User: The target is a DUF4952 domain-containing protein from Janthinobacterium, possibly just one domain of it: MQVSKLTTLLPWLFLLGAGGAQGAGLACGDFLSQLGKKPAYLVYQGCQQNRERQDQPFEARYAVDGKHAQQAEAYLRRTYGLPKLKRYCCAWDSTPHSWRDRRTGYGYVLLMATGETLVRRRDAWPQIERFTVQVDGYAQDP

The starting design is a 63-residue minibinder: GGDDERAARRAQLLEDLEQAIDRYAEVVENGYSEEAQQKWLKLTRKAARRLVNHINGLPEDAQ

Predicted complex (target, then binder):
């Protein structure tokens, strides 16, 4: 009696779950988009890990055209508690603001600033070509 | 007059230098990025040069 090999059940279906639950921690990337609905005027520039700094943070950077800088400041203040930018000497700077994301437990530090500029009034911010926003992400408790 | 304006400018340049020094110290002491440390070092040196030039009657950005 020859029995045909009609073995049907497919262990193979388990391979389709390749969504890999490999997200073992914070990875360098666009933190503002991961944390919330990032406005388009906060233009992601990339992320690098700084292994020379204490706790080796991931440093995500964003550019903001001066024409949108007041909107960007308002969004970051409302959403993450960024201090209002002040002019120090020769540039605008928010000073750093830190918080811990309640959902993931990761720590973040946020800073918004310009380079050197002669612009001394907030209503002239549109004349500043570029503001930089940096978000440092910490993969585990420092 | 002109003396009052010159004194007011000197006071502003002094305040700028003090703010730049304080900011640079914070940036170094709290371990900001090397880029940020170099930025505030450069801005502090420029603020100092502007004050020295002003005191000497030179254009503020003269070298």
């Amino acid at each position: 009696m020859q029995v045909s090999k009609l073995t049907t059940l497919l262990p193979w279906l388990f391979l389709l779950g390749a969504g890999g639950a490999q997200g073992a921690g914070l990875a360098c990337g666009d933190f503002l988009s991961q944390l919330g609905k990032k406005p388009a005027y906060l233009v992601y520039q990339g992320c690098q890990q700084n292994r020379e700094r204490q706790d080796q943070p991931f440093e995500a950077r964003y550019a903001v055209d001066g024409k949108h800088a007041q909107q960007a400041e308002a969004y970051l203040r409302r959403t993450y508690g960024l201090p209002k930018l002040k002019r120090y000497c020769c540039a605008w700077d928010s000073t750093p603001h830190s918080w811990r994301d309640r959902r993931t437990g990761y720590g973040y530090v946020l800073l918004m600033a310009t380079g050197e500029t002669l612009v001394r009034r907030r209503d002239a911010w549109p004349q500043i070509e570029r503001f930089t926003v940096q978000v440092d992400g910490y993969a585990q408790d420092p | 007059g002109g003396d009052d304006e010159r004194a007011a400018r000197r006071a502003q340049l002094l305040e700028d230098l003090e703010q730049a020094i304080d900011r640079y110290a914070e940036v170094v002491e709290n371990g900001y990025s090397e880029e940020a440390q170099q930025k505030w070092l450069k801005l502090t040196r420029k603020a100092a040069r502007r004050l020295v030039n002003h005191i000497n009657g030179l254009p503020e950005d003269a070298q």

How does it sit on the target?

Expert: Two helices and their connecting loop form the interface. On helix 1, D16, Q19 and A20 gather around target C89, R23 makes a salt bridge with target D93, and R9 lies near the like-charged target R120. Loop residue Y32 rests on target P96. On helix 2, E35 pairs with target R61, K39 hydrogen-bonds to the backbone of target T114, W40 leans on target Y88, and L43, K46 and R50 meet target E116. All structures and changes in binding here are predictions, not measurements.

User: Call the best design so far the template. What does R6A+E34L do?

Expert: The pair is computed to be favorable and becomes the template. Position 6 on helix 1 has no lasting target contact either way, and L34 on helix 2 only grazes target N50, so the contacts don't explain the gain.

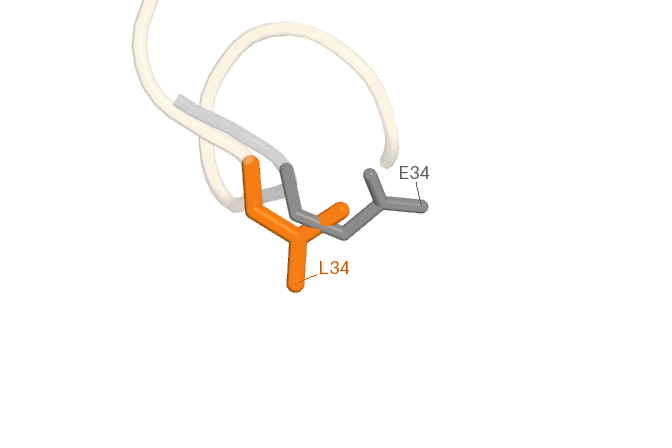
E34L, with the old side chain gray and the new one orange; target residues, blue in close-ups, are too distant to appear here. These views use one predicted model apiece and draw its polar contacts as dashes; the text counts only contacts that most of the models share.

User: What about K39R?

Expert: It is computed to be strongly unfavorable, so K39 stays. Arginine keeps the bond to target T114 and adds a salt bridge with target D93, but binder L43 loses touch with target C90. The bulkier group may disturb nearby packing despite conserving the charge.

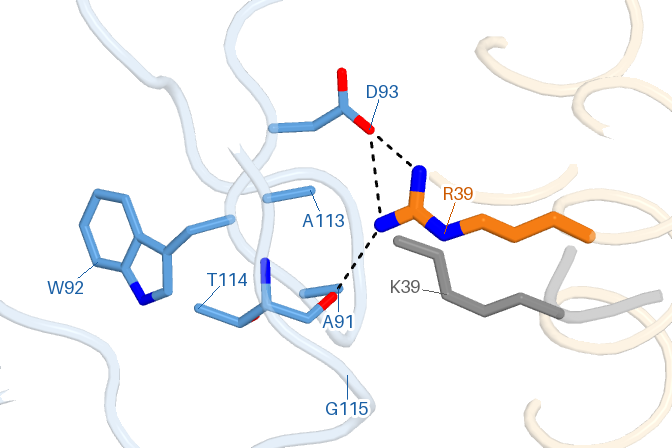
K39R beside target A91, D93 and T114.

User: How does Q19E+W40F fare?

Expert: This design is computed to be very unfavorable and is dropped. In the template, Q19 hydrogen-bonds to the backbone of target C89, and W40 lies against target Y88 and A91. Both swaps remove a hydrogen-bond donor, and phenylalanine offers less surface, but without a reliable modelled pose the cause is uncertain.

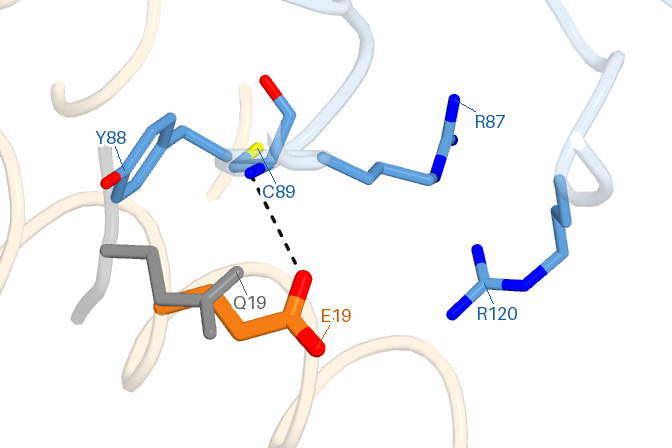
Q19E with target R87, Y88, C89 and R120.

User: And D16Q+L43M?

Expert: That is also computed to be highly unfavorable, leaving the template unchanged. Binder D16 ordinarily touches target C89, while L43 fits against target C90 and E116. Flexible methionine might fit less snugly than branched leucine, but the design cannot be placed with confidence, and either swap could be responsible.

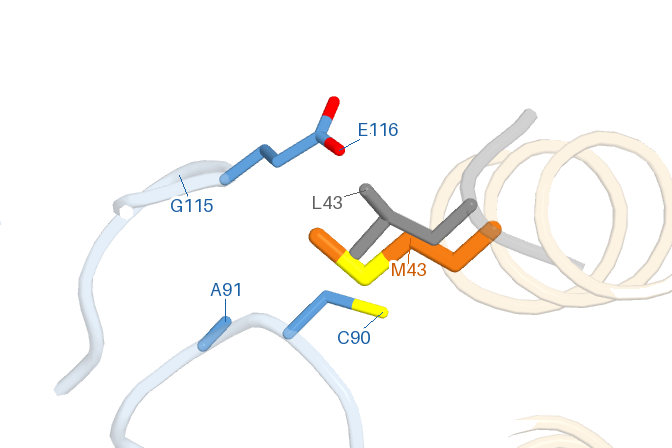
L43M near target C90, A91, G115 and E116.

User: What happens with K39S+K46A?

Expert: Shortening these helix 2 lysines is computed to be unfavorable, so they remain. S39 no longer reaches target T114, and A46 just brushes target E116 where lysine forms a salt bridge. Lysine's slender reach and positive tip probably suit this target loop.

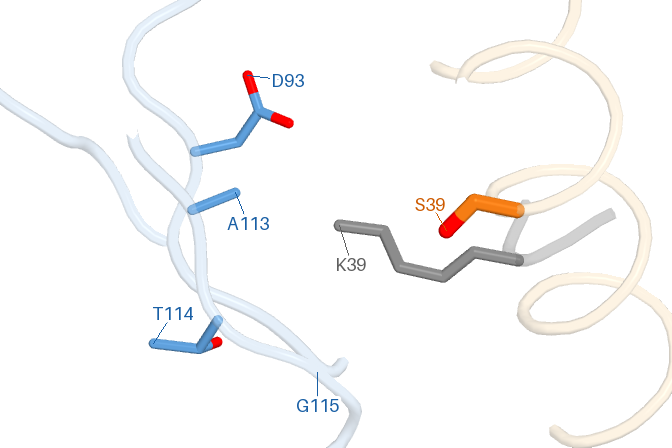
K39S with target D93, A113, T114 and G115.

User: What does Q12Y+L34T give?

Expert: It is computed to be roughly neutral, and the template stands. Two glancing contacts become hydrogen bonds, from Y12 on helix 1 to target R120 and from T34 to target N50. Such bonds may do little more than replace bonds to water.

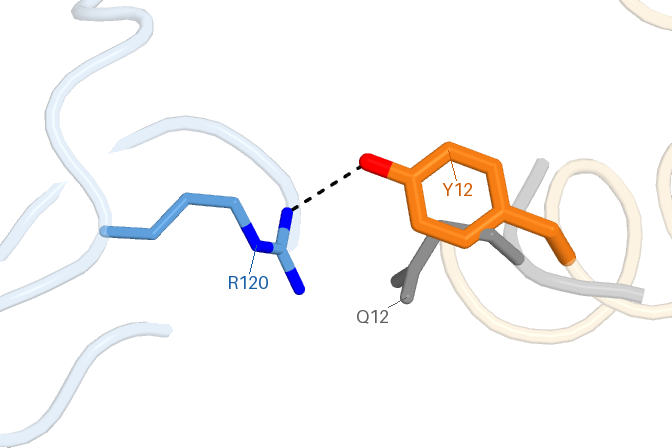
Q12Y beside target R120.

User: How about E35W+K39H?

Expert: The combination is computed to be strongly unfavorable and is set aside. Position 35 trades its salt bridge with target R61 for packing across target R61, L111, T132 and Q134. Binder H39 still bonds to target T114, but is shorter than lysine and mostly uncharged. This design alone cannot separate the two effects.

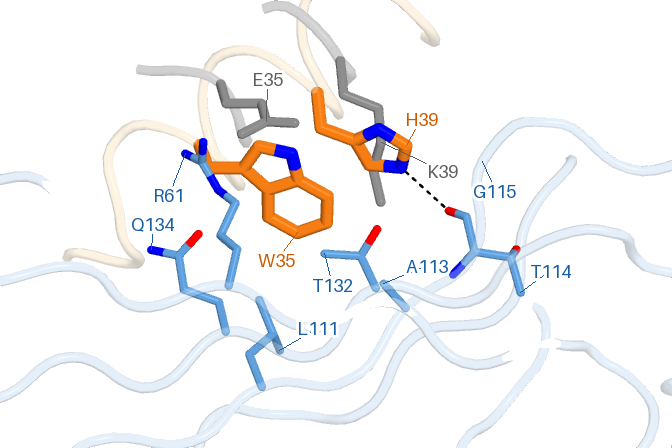
E35W+K39H among target R61, L111, T114, T132 and Q134.

User: What comes of D16N+R23Y?

Expert: The template stays, as these swaps are computed to be unfavorable. N16 touches target C89 much as aspartate does. Y23 lies against target Y88, D93 and T95, with a hydrogen bond to D93 replacing the salt bridge. Elsewhere, binder S33 meets target R53, but binder G31 loses its backbone bond to that arginine and L43 leaves target C90. Making room for the large ring may strain the rest of the interface.

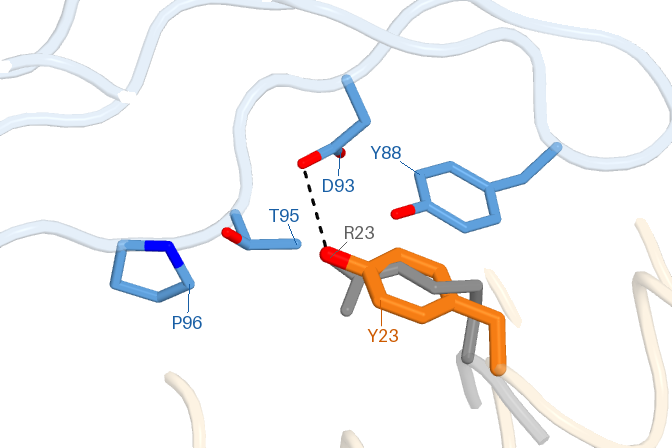
R23Y beside target Y88, D93, T95 and P96.

User: And L34E+E35W?

Expert: Computed to be favorable, this becomes the template. The restored E34 hydrogen-bonds to target N50, and W35 gives up the salt bridge to spread its ring over target R61, L111, A113, T132 and Q134. Binder R23 also gains a bond to the backbone of target S94. Since tryptophan is accommodated on this partly nonpolar patch, K39H looks the likelier problem in E35W+K39H, although position 34 differs too.

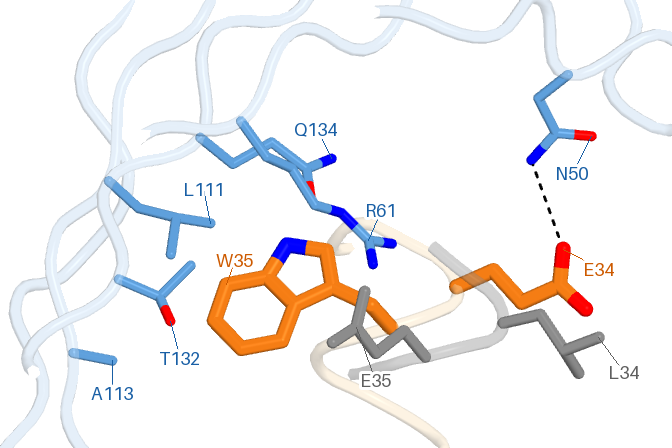
L34E+E35W with target N50, R61, L111, A113, T132 and Q134.

User: What about W35E+E60D?

Expert: This pair is computed to be unfavorable, so the template keeps W35. Glutamate recovers the salt bridge with target R61, but sheds the broad packing and sits near the negative target E59. Binder E34 also loses its bond to target N50. Position 60, in the binder's tail, makes no lasting contact either way, which points tentatively to position 35.

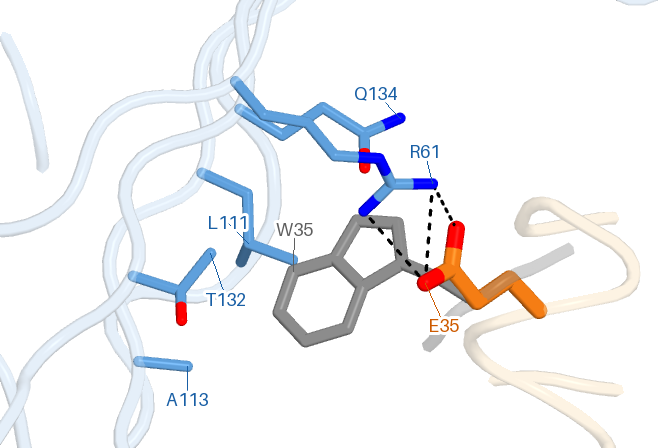
W35E facing target R61, L111, A113, T132 and Q134.

User: How does R23D+L43S turn out?

Expert: It is computed to be highly unfavorable and is discarded. The template's R23 engages target Y88, D93 and S94, while L43 covers target C90 and E116. Aspartate could repel target D93, and serine would remove nonpolar packing, though there is no dependable pose to confirm either idea.

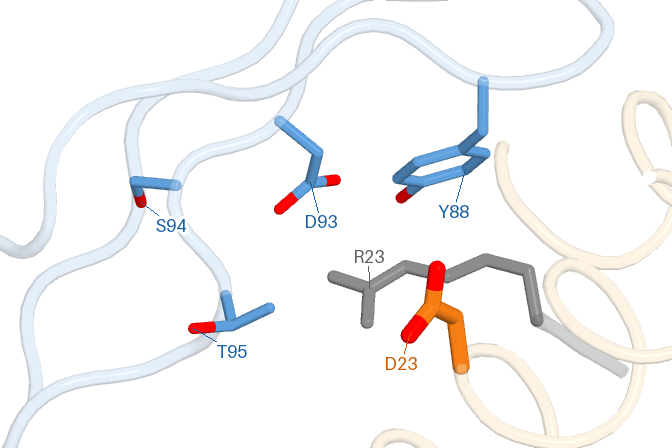
R23D near target Y88, D93, S94 and T95.

User: What does R23M+L43Y do?

Expert: The net effect is computed to be about neutral, and the template is retained. The binder shifts: M23 now rests on target T95, while Y43 lies along target Y88, C89, C90 and A91 and hydrogen-bonds to target D93. Binder V27, Y32 and K39 gain packing, but D16 and Q19 part from target C89. The gains and losses seem to cancel in a different fit.

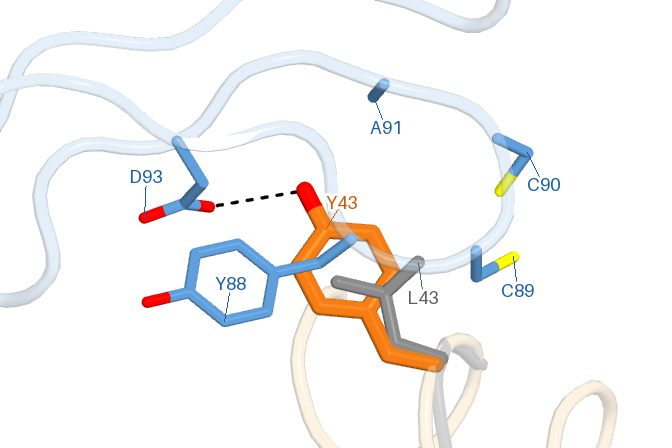
L43Y with target Y88, C89, C90, A91 and D93, the old binder overlaid on the new pose.

User: And R23N alone?

Expert: That swap is computed to be very unfavorable and is not kept. Asparagine may be too small to reproduce arginine's packing against target Y88 and D93, and it cannot form the salt bridge. The modelled placement is too uncertain to show which matters.

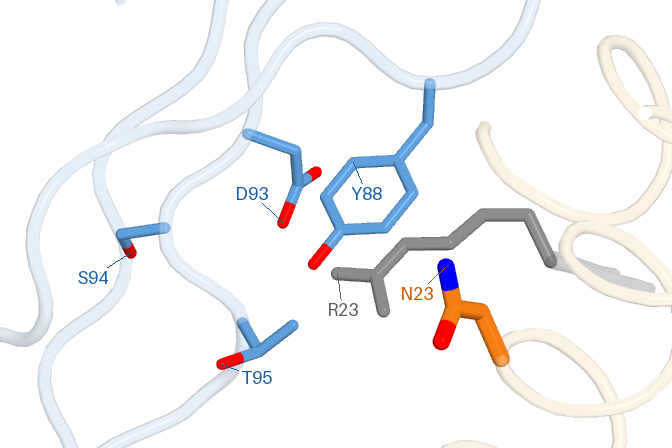
R23N beside target Y88, D93, S94 and T95.

User: What happens with A20L+W35D?

Expert: Together they are computed to be strongly unfavorable, so the template holds. L20 touches target C89, as alanine does. D35 pairs with target R61, but lacks the ring's packing and approaches the like-charged target E59. Binder R23, E34 and W40 lose contacts with target S94, N50 and A91, respectively. Crowding by leucine or aspartate's short reach could each contribute.

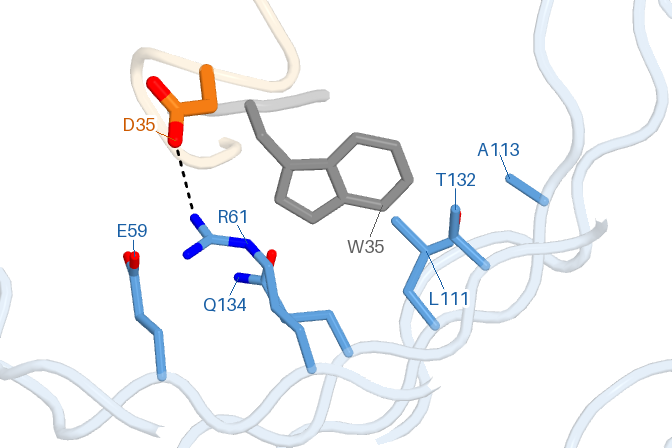
W35D among target E59, R61, L111, A113 and Q134.

User: How about R23H+W35E?

Expert: This design is computed to be favorable and takes over as the template. H23 stays against target Y88 and D93 without arginine's salt bridge or its bond to target S94, and E35 trades ring packing for pairing with target R61. Binder E34 and K39 lose polar contacts, but Y32 gains a hydrogen bond to target D93 and packing against target L111. Because W35E fares poorly alongside E60D, histidine is the likelier source of the gain, perhaps by leaving room for Y32, though no design isolates it.

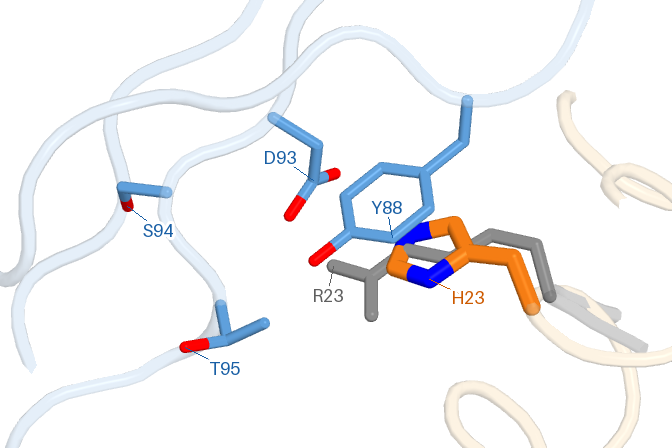
R23H with target Y88, D93, S94 and T95.

User: What does Q12E+H23R give?

Expert: The result is computed to be highly unfavorable, and H23 stays. E12 loses glutamine's light touch on target R120 despite its complementary charge. R23 restores the salt bridge with target D93, while binder Y32 loses its bond there. That fits the idea that arginine competes with Y32, although Q12E may share the cost.

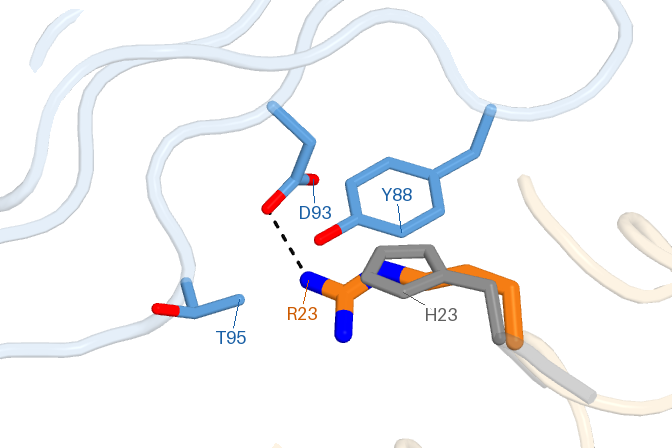
H23R beside target Y88, D93 and T95.

User: And S33K+K39E?

Expert: These swaps are computed to be very unfavorable and are left behind. In the binder's loop, K33 keeps serine's contact with target R53 and pairs with target E59 and D136, but brings positive charge close to target R53 and R61. E39 loses the bond to target T114, and binder Y32 loses its bond to target D93 and its contact with target L111. Either repulsion or these losses could outweigh the new salt bridges.

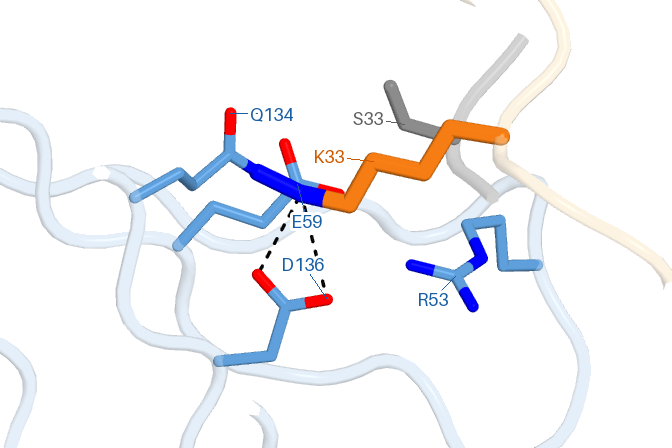
S33K among target R53, E59, Q134 and D136.

User: What about S33D?

Expert: It is computed to be favorable and becomes the template. D33 still rests against target R53, and adds a salt bridge with target R61 and a hydrogen bond to target Q134. As the only swap, it earns the credit. The nearby arginines probably more than offset repulsion from target E59.

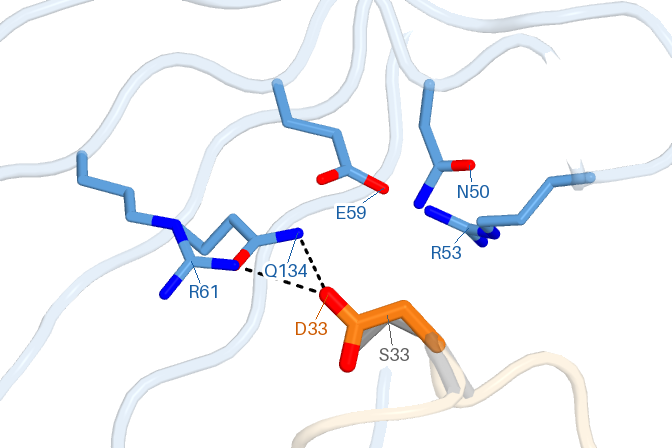
S33D with target N50, R53, E59, R61 and Q134.

User: Which design is best overall?

Expert: The one carrying R6A+R23H+S33D, which is computed to be far more favorable than the start and has a confidently predicted interface. Positions 34 and 35 are back to glutamate. Its sequence is: GGDDEAAARRAQLLEDLEQAIDHYAEVVENGYDEEAQQKWLKLTRKAARRLVNHINGLPEDAQ

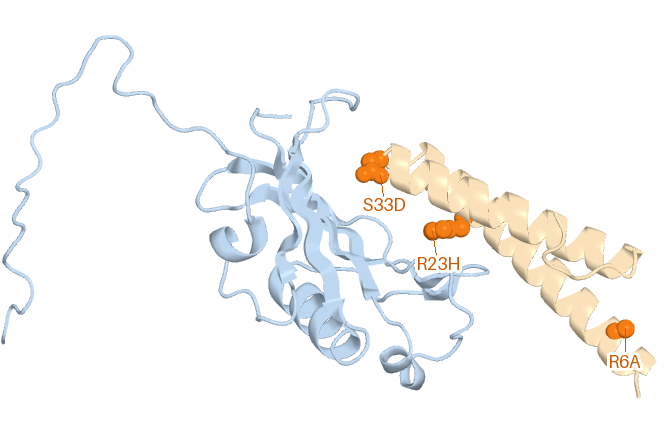
The whole final complex, with the target pale blue, the binder pale orange and the side chains that differ from the start as orange spheres.

User: What does this target want from a binder?

Expert: The predictions favor close packing around target Y88 to D93, supplied by binder D16, Q19, a small A20, L43 and the rings of H23, Y32 and W40. A compact ring at 23 appears to suit it, with Y32 and W40 hydrogen-bonding to target D93. They also favor aspartate at 33 and glutamate at 35 facing target R61, with tryptophan an alternative at 35 alongside R23 and E34. Helix 2 does best with lysine at 39 for the backbone of target T114, and keeps positive side chains at 46 and 50 for target E116.

The predictions argue against short polar residues at 23 and against replacing K39, even with arginine. Less certainly, since those swaps come in pairs, they disfavor lysine at 33 and smaller side chains at 40 or 43. An added salt bridge is no guarantee of better predicted binding when neighboring contacts are lost with it.